# A nanobody interface on a DUF3263 protein

The target was a DUF3263 domain-containing protein from Dermabacteraceae, or possibly one domain of it: MTDAPDPTEPGEPTGLSDDARALIDLESRTFRSVGAKEKRIRDELGLTSIQYHVRLNRLLDDPAALAYAPALINRLRERRR

The starting binder was a nanobody (VHH) of 118 residues: EVQLVESGGGLVQPGRSLTLSCAASGFTISNYIMGWYRQAPGKQRELVAAILDGSTLYADSVKGRFTISRDNAKNSIYLQMNSLRPEDTALYYCARLLYPTLDDPVVWGQGTQVTVSS

Backbone model:
């Protein structure tokens, strides 16, 4: 039970919270600059850059994140050497 | 060559303090999110603290007891650990995280052991 303030539809197959999915969705997007990405992180997720990236790095090891976005997660995992 | 080298671990009694150090070479730490992670036997590696410029982030279990800091002149980060508890026993790793771009790989140090035992 990871219930956030905004409940989601019951029975979602991924096992990810809405916040984790939104973070992964944002990471999947293309930005013209680091500054543009950081602005969208604050505006859409309410996170500082440090909060976002710490959460992203943790999600790389989460099987639910891999199930949700396998192409993205596998690509990012390869960068951990 | 990019490297992170931790030091300062050891065996200490509960309630005591330790300072961990992490020296970076091959890159400038001020441009990255740097962090301390720990892994206890049989458990997953978990974030302890992270720092980017003036911003810090701590795990709830260490807030008020641990302090991360950065010395750009020495290209190093530190973890001051006060009021140590047996549950802080772990292998502590210094890390460079994915930031500012995902093209720069995560880098891990070899780890330094902290054992808190009475």
């Amino acid at each position: 039970m990871t219930d956030a303030p905004d409940p989601t539809e019951p029975g979602e197959p991924t096992g990810l919270s809405d916040d984790a999915r939104a973070l992964i969705d944002l990471e999947s997007r293309t930005f013209r600059s680091v500054g543009a990405k950081e602005k969208r992180i604050r505006d859409e997720l309410g996170l500082t850059s440090i909060q976002y990236h710490v959460r992203l790095n943790r999600l790389l090891d989460d099987p639910a994140a891999l199930a949700y976005a396998p192409a993205l997660i596998n690509r990012l995992r390869e960068r951990r050497r | 060559e990019v490297q992170l080298v931790e030091s300062g671990g050891g065996l200490v009694q509960p309630g005591r303090s330790l300072t961990l150090s992490c020296a970076a070479s091959g890159f400038t730490i001020s441009n990255y999110i740097m962090g301390w992670y720990r892994q206890a036997p049989g458990k997953q590696r978990e974030l302890v603290a992270a720092i980017l410029d003036g911003s810090t982030l701590y795990a709830d279990s260490v807030k008020g007891r641990f302090t991360i800091s950065r010395d750009n002149a020495k290209n190093s980060i530190y973890l001051q650990m006060n009021s140590l508890r047996p549950e802080d026993t772990a292998l502590y790793y210094c890390a460079r995280l994915l930031y500012p771009t995902l093209d720069d790989p995560v880098v891990w140090g070899q780890g330094t052991q902290v054992t808190v035992s009475s």

The site on the target was almost entirely helical. It mixed hydrophobic residues such as Ile50, Val54 and Leu76 with polar ones such as Ser49, His53 and Asn57, and charged ones such as Arg58, Asp61, Arg79 and Arg80.

All structures and outcomes here were computed, and no statement about binding was checked by experiment. Numbering is sequential along each chain and follows no antibody scheme. Below, residues belong to the nanobody unless marked as the target's. Each step was built on, and compared with, the best design so far, called the reference. At the outset this was the starting nanobody, which could not be placed reliably on the target.

## CDR2 and the base of CDR3

The first step put lysine in place of Ile51 in CDR2, and the predicted effect was neutral. Lys51 only grazed target Ile50, apparently too marginal a contact to matter. The substitution was not kept.

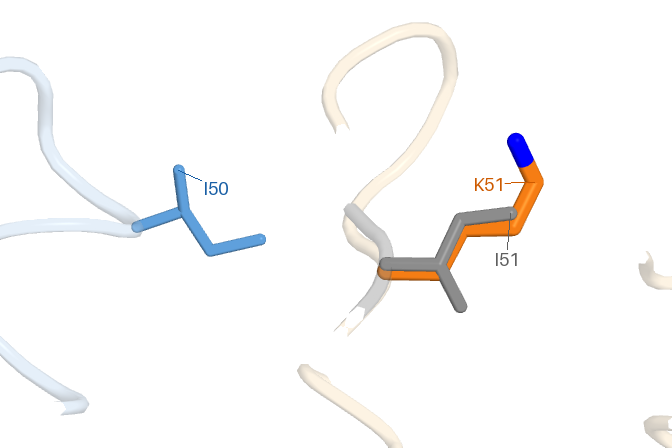
Lysine (orange) in place of Ile51 (gray), with target Ile50 in blue. The close-ups each come from a single predicted structure, whose polar contacts are dashed; a bond that most other predictions lack is treated as absent in the text.

Phenylalanine in place of Leu97 and tyrosine in place of Leu98, both early in CDR3, together had a negative predicted effect. Neither the leucines nor the aromatic pair gave a dependable binding mode, so contacts could not explain the result.

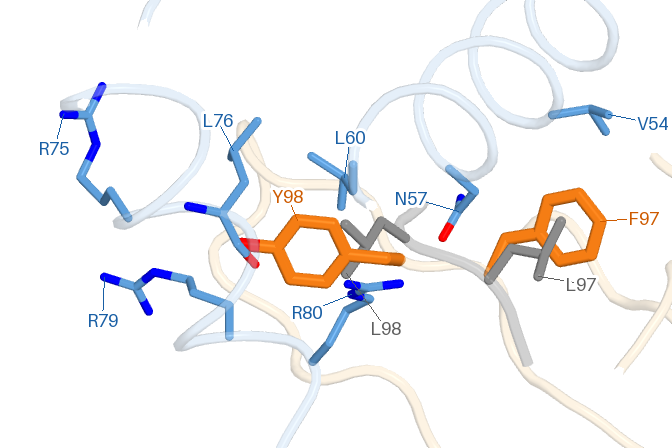
Phenylalanine in place of Leu97 and tyrosine in place of Leu98, with target residues including Asn57, Leu60, Leu76 and Arg79.

With tyrosine alone in place of Leu97, the predicted effect was again negative. The placement remained uncertain, but this step isolated position 97 and suggested that a large ring suited it less well than leucine.

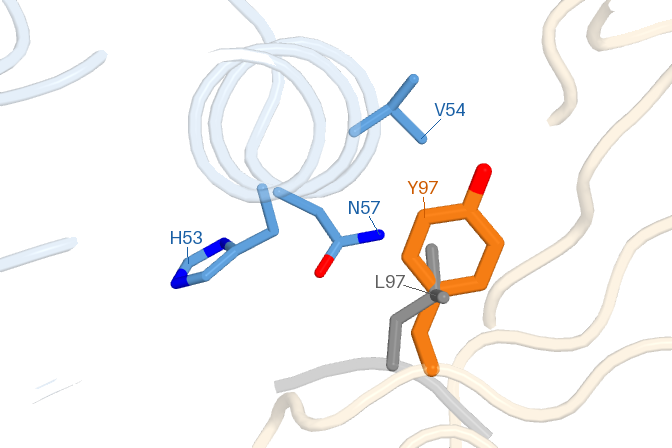
Tyrosine in place of Leu97, with target His53, Val54 and Asn57.

Isoleucine in place of Leu97 made no appreciable difference to the prediction. There were still no trustworthy contacts to read, although isoleucine's similar size and hydrophobicity may explain the tolerance. Leucine stayed.

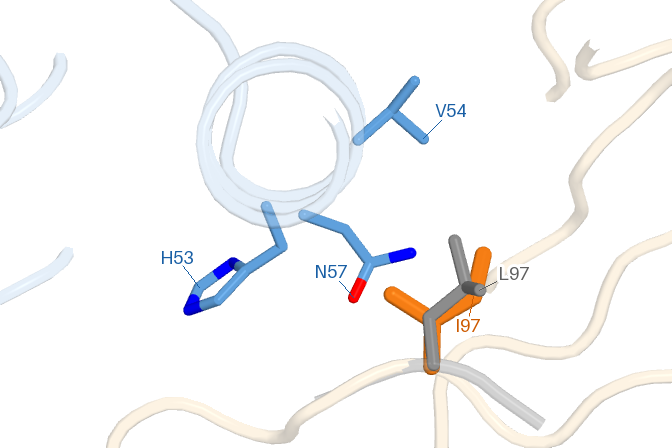
Isoleucine in place of Leu97, with target His53, Val54 and Asn57.

The next step combined phenylalanine in place of Ala50 in CDR2 with threonine in place of Leu98, and its predicted effect was negative. One substitution added bulk, while the other made a side chain smaller and more polar. Without a settled placement, the cause remained unclear. The starting design was still the reference.

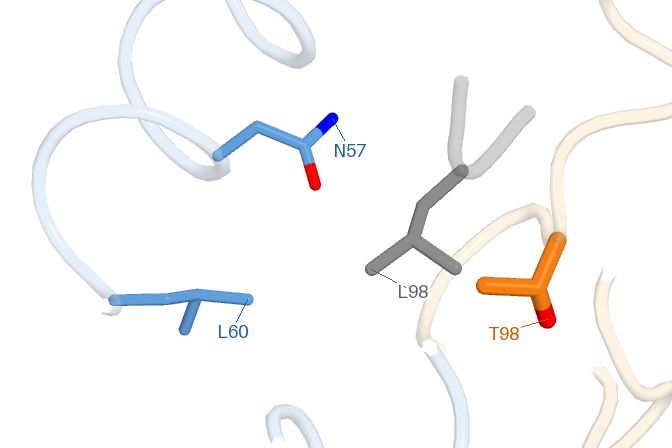
Threonine in place of Leu98, with target Asn57 and Leu60.

## Across the three CDR loops

Leucine in place of Ile33 in CDR1, with aspartate in place of Pro105 in CDR3, had a positive predicted effect. The previously unplaced nanobody now took up a defined position, with Leu33 resting against target Ile50 and His53 and Asp105 just reaching target Arg79. Leucine's different branching may have fitted the helix better, or removing proline may have freed the CDR3 backbone. Their contributions could not be separated, and both entered the reference.

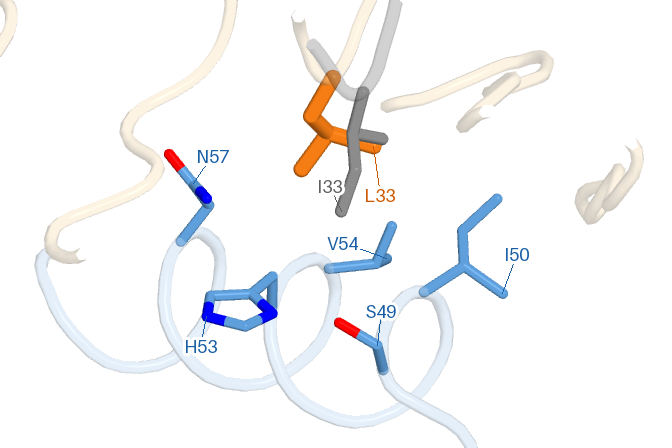
Leucine in place of Ile33, with target Ser49, Ile50, His53, Val54 and Asn57.

For lysine in place of Leu52 in CDR2, the predicted effect was strongly positive. Leucine had lain against target Ser49 and Ile50, whereas lysine only brushed the latter. The gains appeared in CDR3: Tyr99 formed a hydrogen bond to target Ser49, while target Arg79 gained a backbone hydrogen bond with Pro100 and a salt bridge with Asp104. Loosening one loop's contact may have let another settle more closely. Lys52 was carried forward.

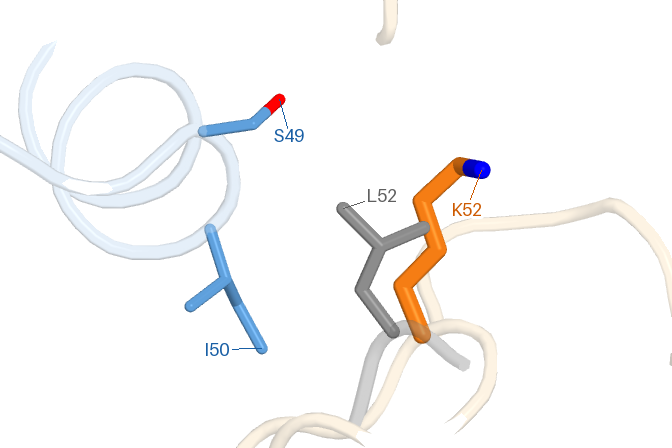
Lysine in place of Leu52, with target Ser49 and Ile50.

Aspartate in place of Pro100 in CDR3 had a strongly negative predicted effect. Proline had nestled against target Leu56 and Leu76 while making its backbone hydrogen bond with target Arg79. Aspartate instead formed a salt bridge with target Lys37 and met target His53 through packing and a backbone hydrogen bond. Although Asp105 gained contact with target Arg80, Tyr99 lost a hydrogen bond to target Glu38, and Asp104 lost its bonds to target Arg79. The new polar contacts probably could not replace a rigid, nonpolar ring that held the loop against the leucines. Proline remained.

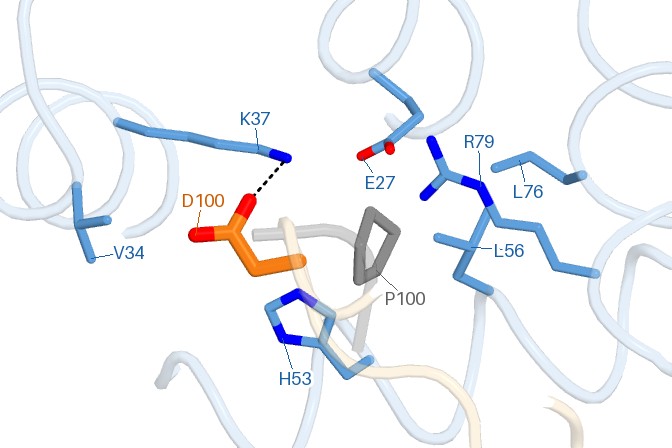
Aspartate in place of Pro100, with target residues including Lys37, His53, Leu56, Leu76 and Arg79.

Aspartate in place of Leu57 in CDR2 came with glutamate in place of Asp103 in CDR3, and the predicted effect was positive. Leu57 had touched target Ile50, Gln51 and Val54. Asp57 gave up the glutamine contact but added a salt bridge to target Arg58. Glu103 made a backbone hydrogen bond with target Arg79, which Asp103 had scarcely reached.

The framework also joined in, with Gln44 hydrogen bonding to the backbone of target Asp61 and Arg45 pairing with that residue's charge. These gains apparently outweighed the closeness of Arg45 to the like-charged target Arg80, the loss of Leu97's packing against target Asn57, and the loss of Asp104's salt bridge. Both substitutions were kept, with neither creditable alone.

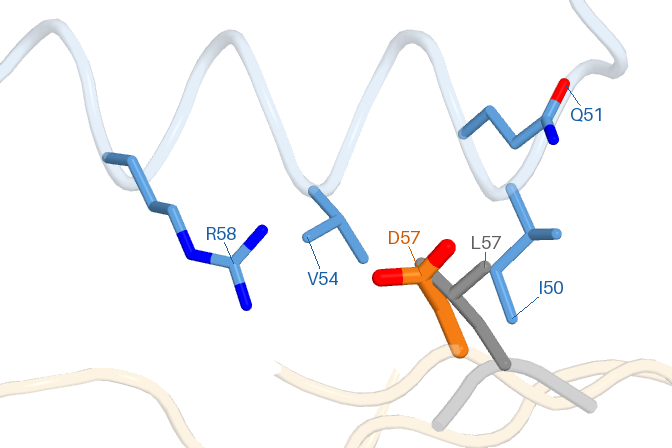
Aspartate in place of Leu57, with target Ile50, Gln51, Val54 and Arg58.

Valine in place of Thr56 in CDR2, together with phenylalanine in place of Leu97, gave a large negative predicted effect. Position 56 skimmed target Ile50 before and after. Phe97 made fuller contact with target Asn57 than leucine had, but target Arg79 lost its backbone hydrogen bond with Glu103 and its packing with Val106. The ring may have displaced CDR3, although a cost from valine could not be excluded. The reference was unchanged.

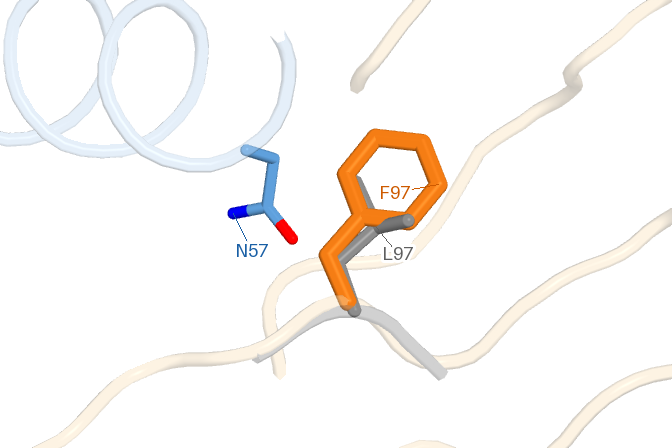
Phenylalanine in place of Leu97, with target Asn57.

When isoleucine in place of Leu97 was paired with glycine in place of Asp104 in CDR3, the predicted effect was strongly negative. Ile97 sat more snugly against target Asn57, and Gly104 preserved the backbone hydrogen bond with target Arg79. However, Glu103 lost its own bond to that arginine, and framework Leu47 lost its packing against target Arg58. Glycine may have made the loop too flexible, but isoleucine had been neutral only in the starting design and could also have contributed here. Both were discarded.

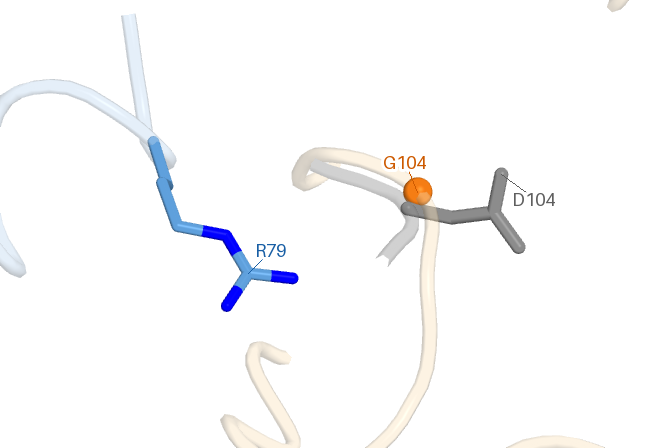
Glycine in place of Asp104, with target Arg79.

## The helix face around target Ile50

Glutamine in place of Leu33 in CDR1 and histidine in place of Ser55 in CDR2 produced a strongly negative predicted effect. Gln33 stayed against target Ile50 and hydrogen bonded to its backbone, but lacked leucine's contact with target His53. His55 touched target Ile50 as serine had. Elsewhere, Asp57 lost its packing with target Ile50, and Val106 with target Arg79. A hydrogen bond may have been poor compensation for nonpolar fit, though histidine's bulk could also have mattered. Neither substitution was kept.

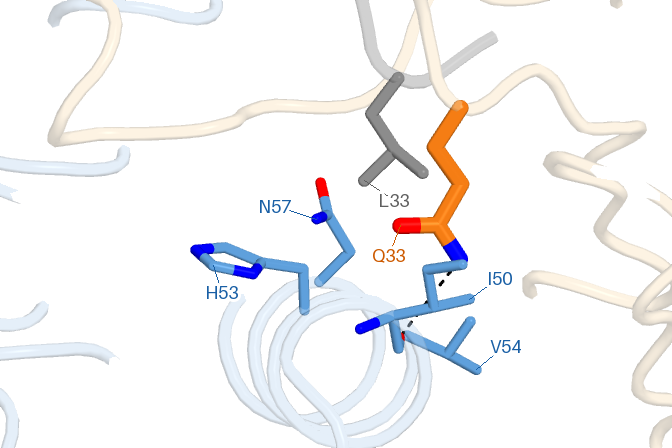
Glutamine in place of Leu33, with target Ile50, His53, Val54 and Asn57.

The predicted effect of tryptophan in place of Tyr99 in CDR3 was positive. Tyrosine had hydrogen bonded to target Glu38 and Ser49 and leaned on target His53. Tryptophan gave up those bonds and spread across target Ser49, Ile50 and His53. Around it, Leu33 shifted from target Ile50 to target Val54, Lys52 closed on target Ile50, and Leu97 regained its packing with target Asn57. Leu47 and Asp57 drew away from target Val54 and Ile50, respectively. Broad coverage by the larger ring seemed worth more here than tyrosine's hydrogen bonds, and Trp99 joined the reference.

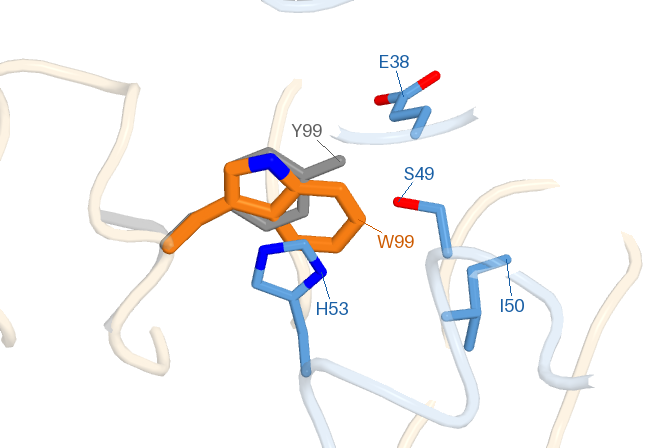
Tryptophan in place of Tyr99, with target Glu38, Ser49, Ile50 and His53.

## CDR3 beside target Arg79 and Arg80

Tyrosine in place of Val106, late in CDR3, had a large negative predicted effect. Valine had fitted against target Arg79 and Arg80. Tyrosine kept the hydrogen bond between its own backbone and that of target Arg79, but packed only against target Arg80. Framework Trp108 lost both its packing and its hydrogen bond with that residue, suggesting that the new ring crowded out a useful neighbour. Valine stayed.

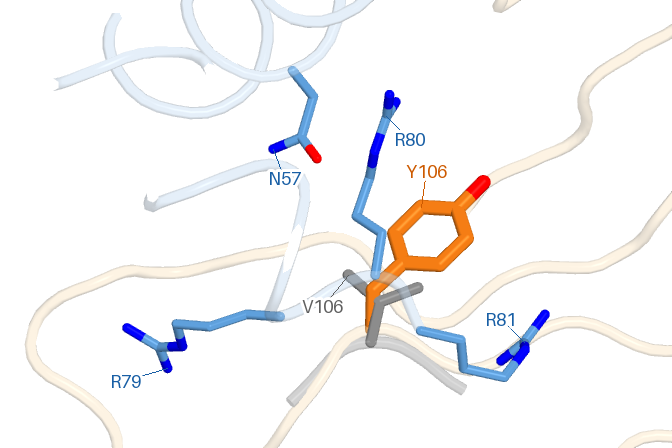
Tyrosine in place of Val106, with target Asn57, Arg79, Arg80 and Arg81.

With tryptophan in place of Leu97 and alanine in place of Val106, the predicted effect was also strongly negative. Trp97 added target His53 to leucine's contact with target Asn57, while Ala106 kept the backbone bond but lost valine's packing against target Arg79. Leu47 and Trp99 gained packing elsewhere, yet Leu33 left target Val54, Arg45 lost its salt bridge to target Asp61, and Leu47 lost a backbone hydrogen bond with target Arg58. Adding bulk at one end of CDR3 and removing it at the other may have shifted the whole nanobody. The pair was dropped.

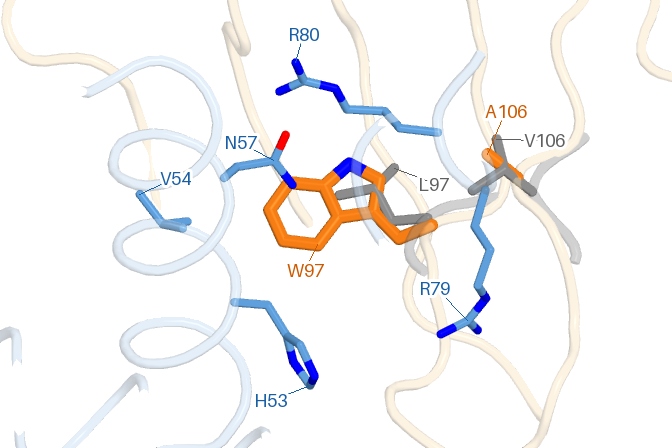
Tryptophan in place of Leu97 and alanine in place of Val106, with the old binder laid onto the new pose beside target His53, Val54, Asn57, Arg79 and Arg80.

Tryptophan in place of Asp105 proved strongly negative in its predicted effect. In the reference, Asp105 by now lay against target Arg79 and formed a salt bridge with it. Tryptophan touched target Glu78 and Arg79, and Leu98 gained contact with target Leu60, but the charge pairing was gone. The extra packing apparently could not replace it, and aspartate was retained.

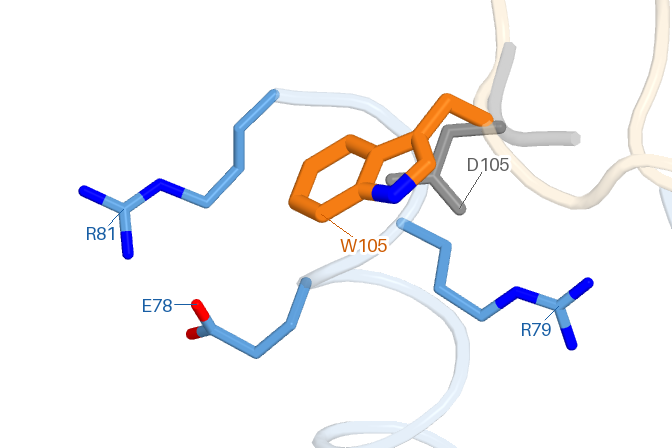
Tryptophan in place of Asp105, with target Glu78, Arg79 and Arg81.

Glutamine in place of both Leu98 and Val106 had a strongly negative predicted effect. Both positions kept their backbone hydrogen bonds. Gln98 traded leucine's packing against target Leu76 for a hydrogen bond to that residue's backbone, and Gln106 hydrogen bonded to target Arg80 while losing packing with target Arg79. Pro100 moved from target Glu27 and Leu56 toward target His53, and Leu33 replaced Lys52 against target Ile50. Polar side chains seemed to seat the loop less well than the aliphatic pair, though their separate effects were unknown. Neither was adopted.

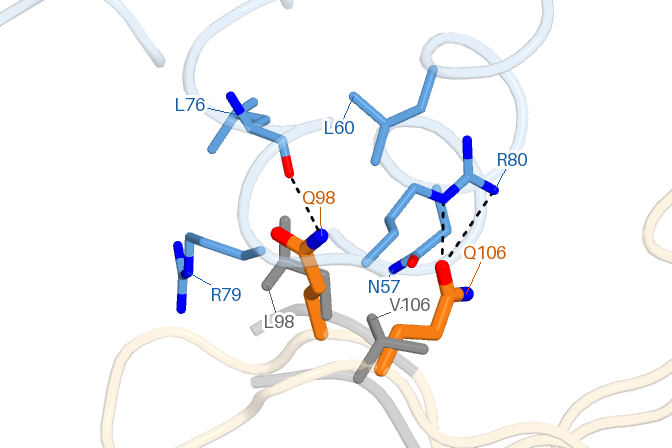
Glutamine in place of Leu98 and Val106, with target Asn57, Leu60, Leu76, Arg79 and Arg80.

## The interface as a whole

The best design was the reference established by the Trp99 step: EVQLVESGGGLVQPGRSLTLSCAASGFTISNYLMGWYRQAPGKQRELVAAIKDGSTDYADSVKGRFTISRDNAKNSIYLQMNSLRPEDTALYYCARLLWPTLEDDVVWGQGTQVTVSS

It differed from the start by Leu33, Lys52, Asp57, Trp99, Glu103 and Asp105. Their combined predicted effect was strongly positive, and the interface was modelled with confidence.

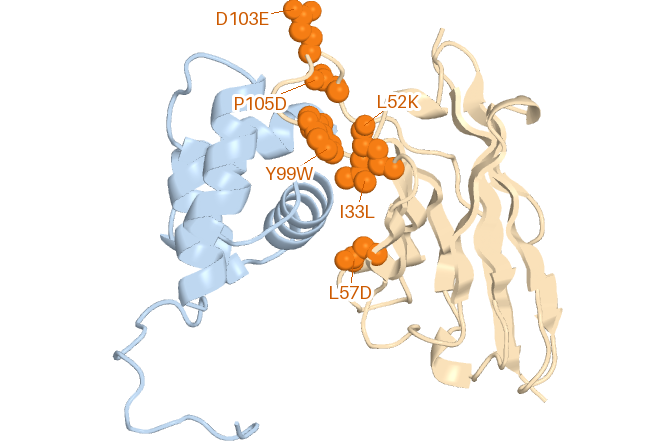
The whole final complex, with the target pale blue, the nanobody pale orange and the side chains that differ from the start as orange spheres.

On the helix face bearing target Ile50, His53 and Val54, the predictions favored tryptophan at nanobody position 99, lysine over leucine at 52, and designs with leucine at 33. Near target Leu56 and Leu76, they favored keeping Pro100 and Leu98. Around the target's charged residues, the preferred design offered opposite charges: Asp57 for target Arg58, Asp105 for target Arg79 and framework Arg45 for target Asp61. Target Arg79 appeared central, held by backbone hydrogen bonds along CDR3, including at Glu103, while compact Val106 left room for Trp108 beside target Arg80.

The predictions disfavored aromatic rings at 97, 105 and 106, and aspartate at 100. Designs with polar residues at 33, 98 or 106, alanine at 106 or glycine at 104 also fared poorly, although that evidence came only from paired substitutions. Overall, the predictions favored new contacts that left CDR3 seated against target Arg79 and Arg80.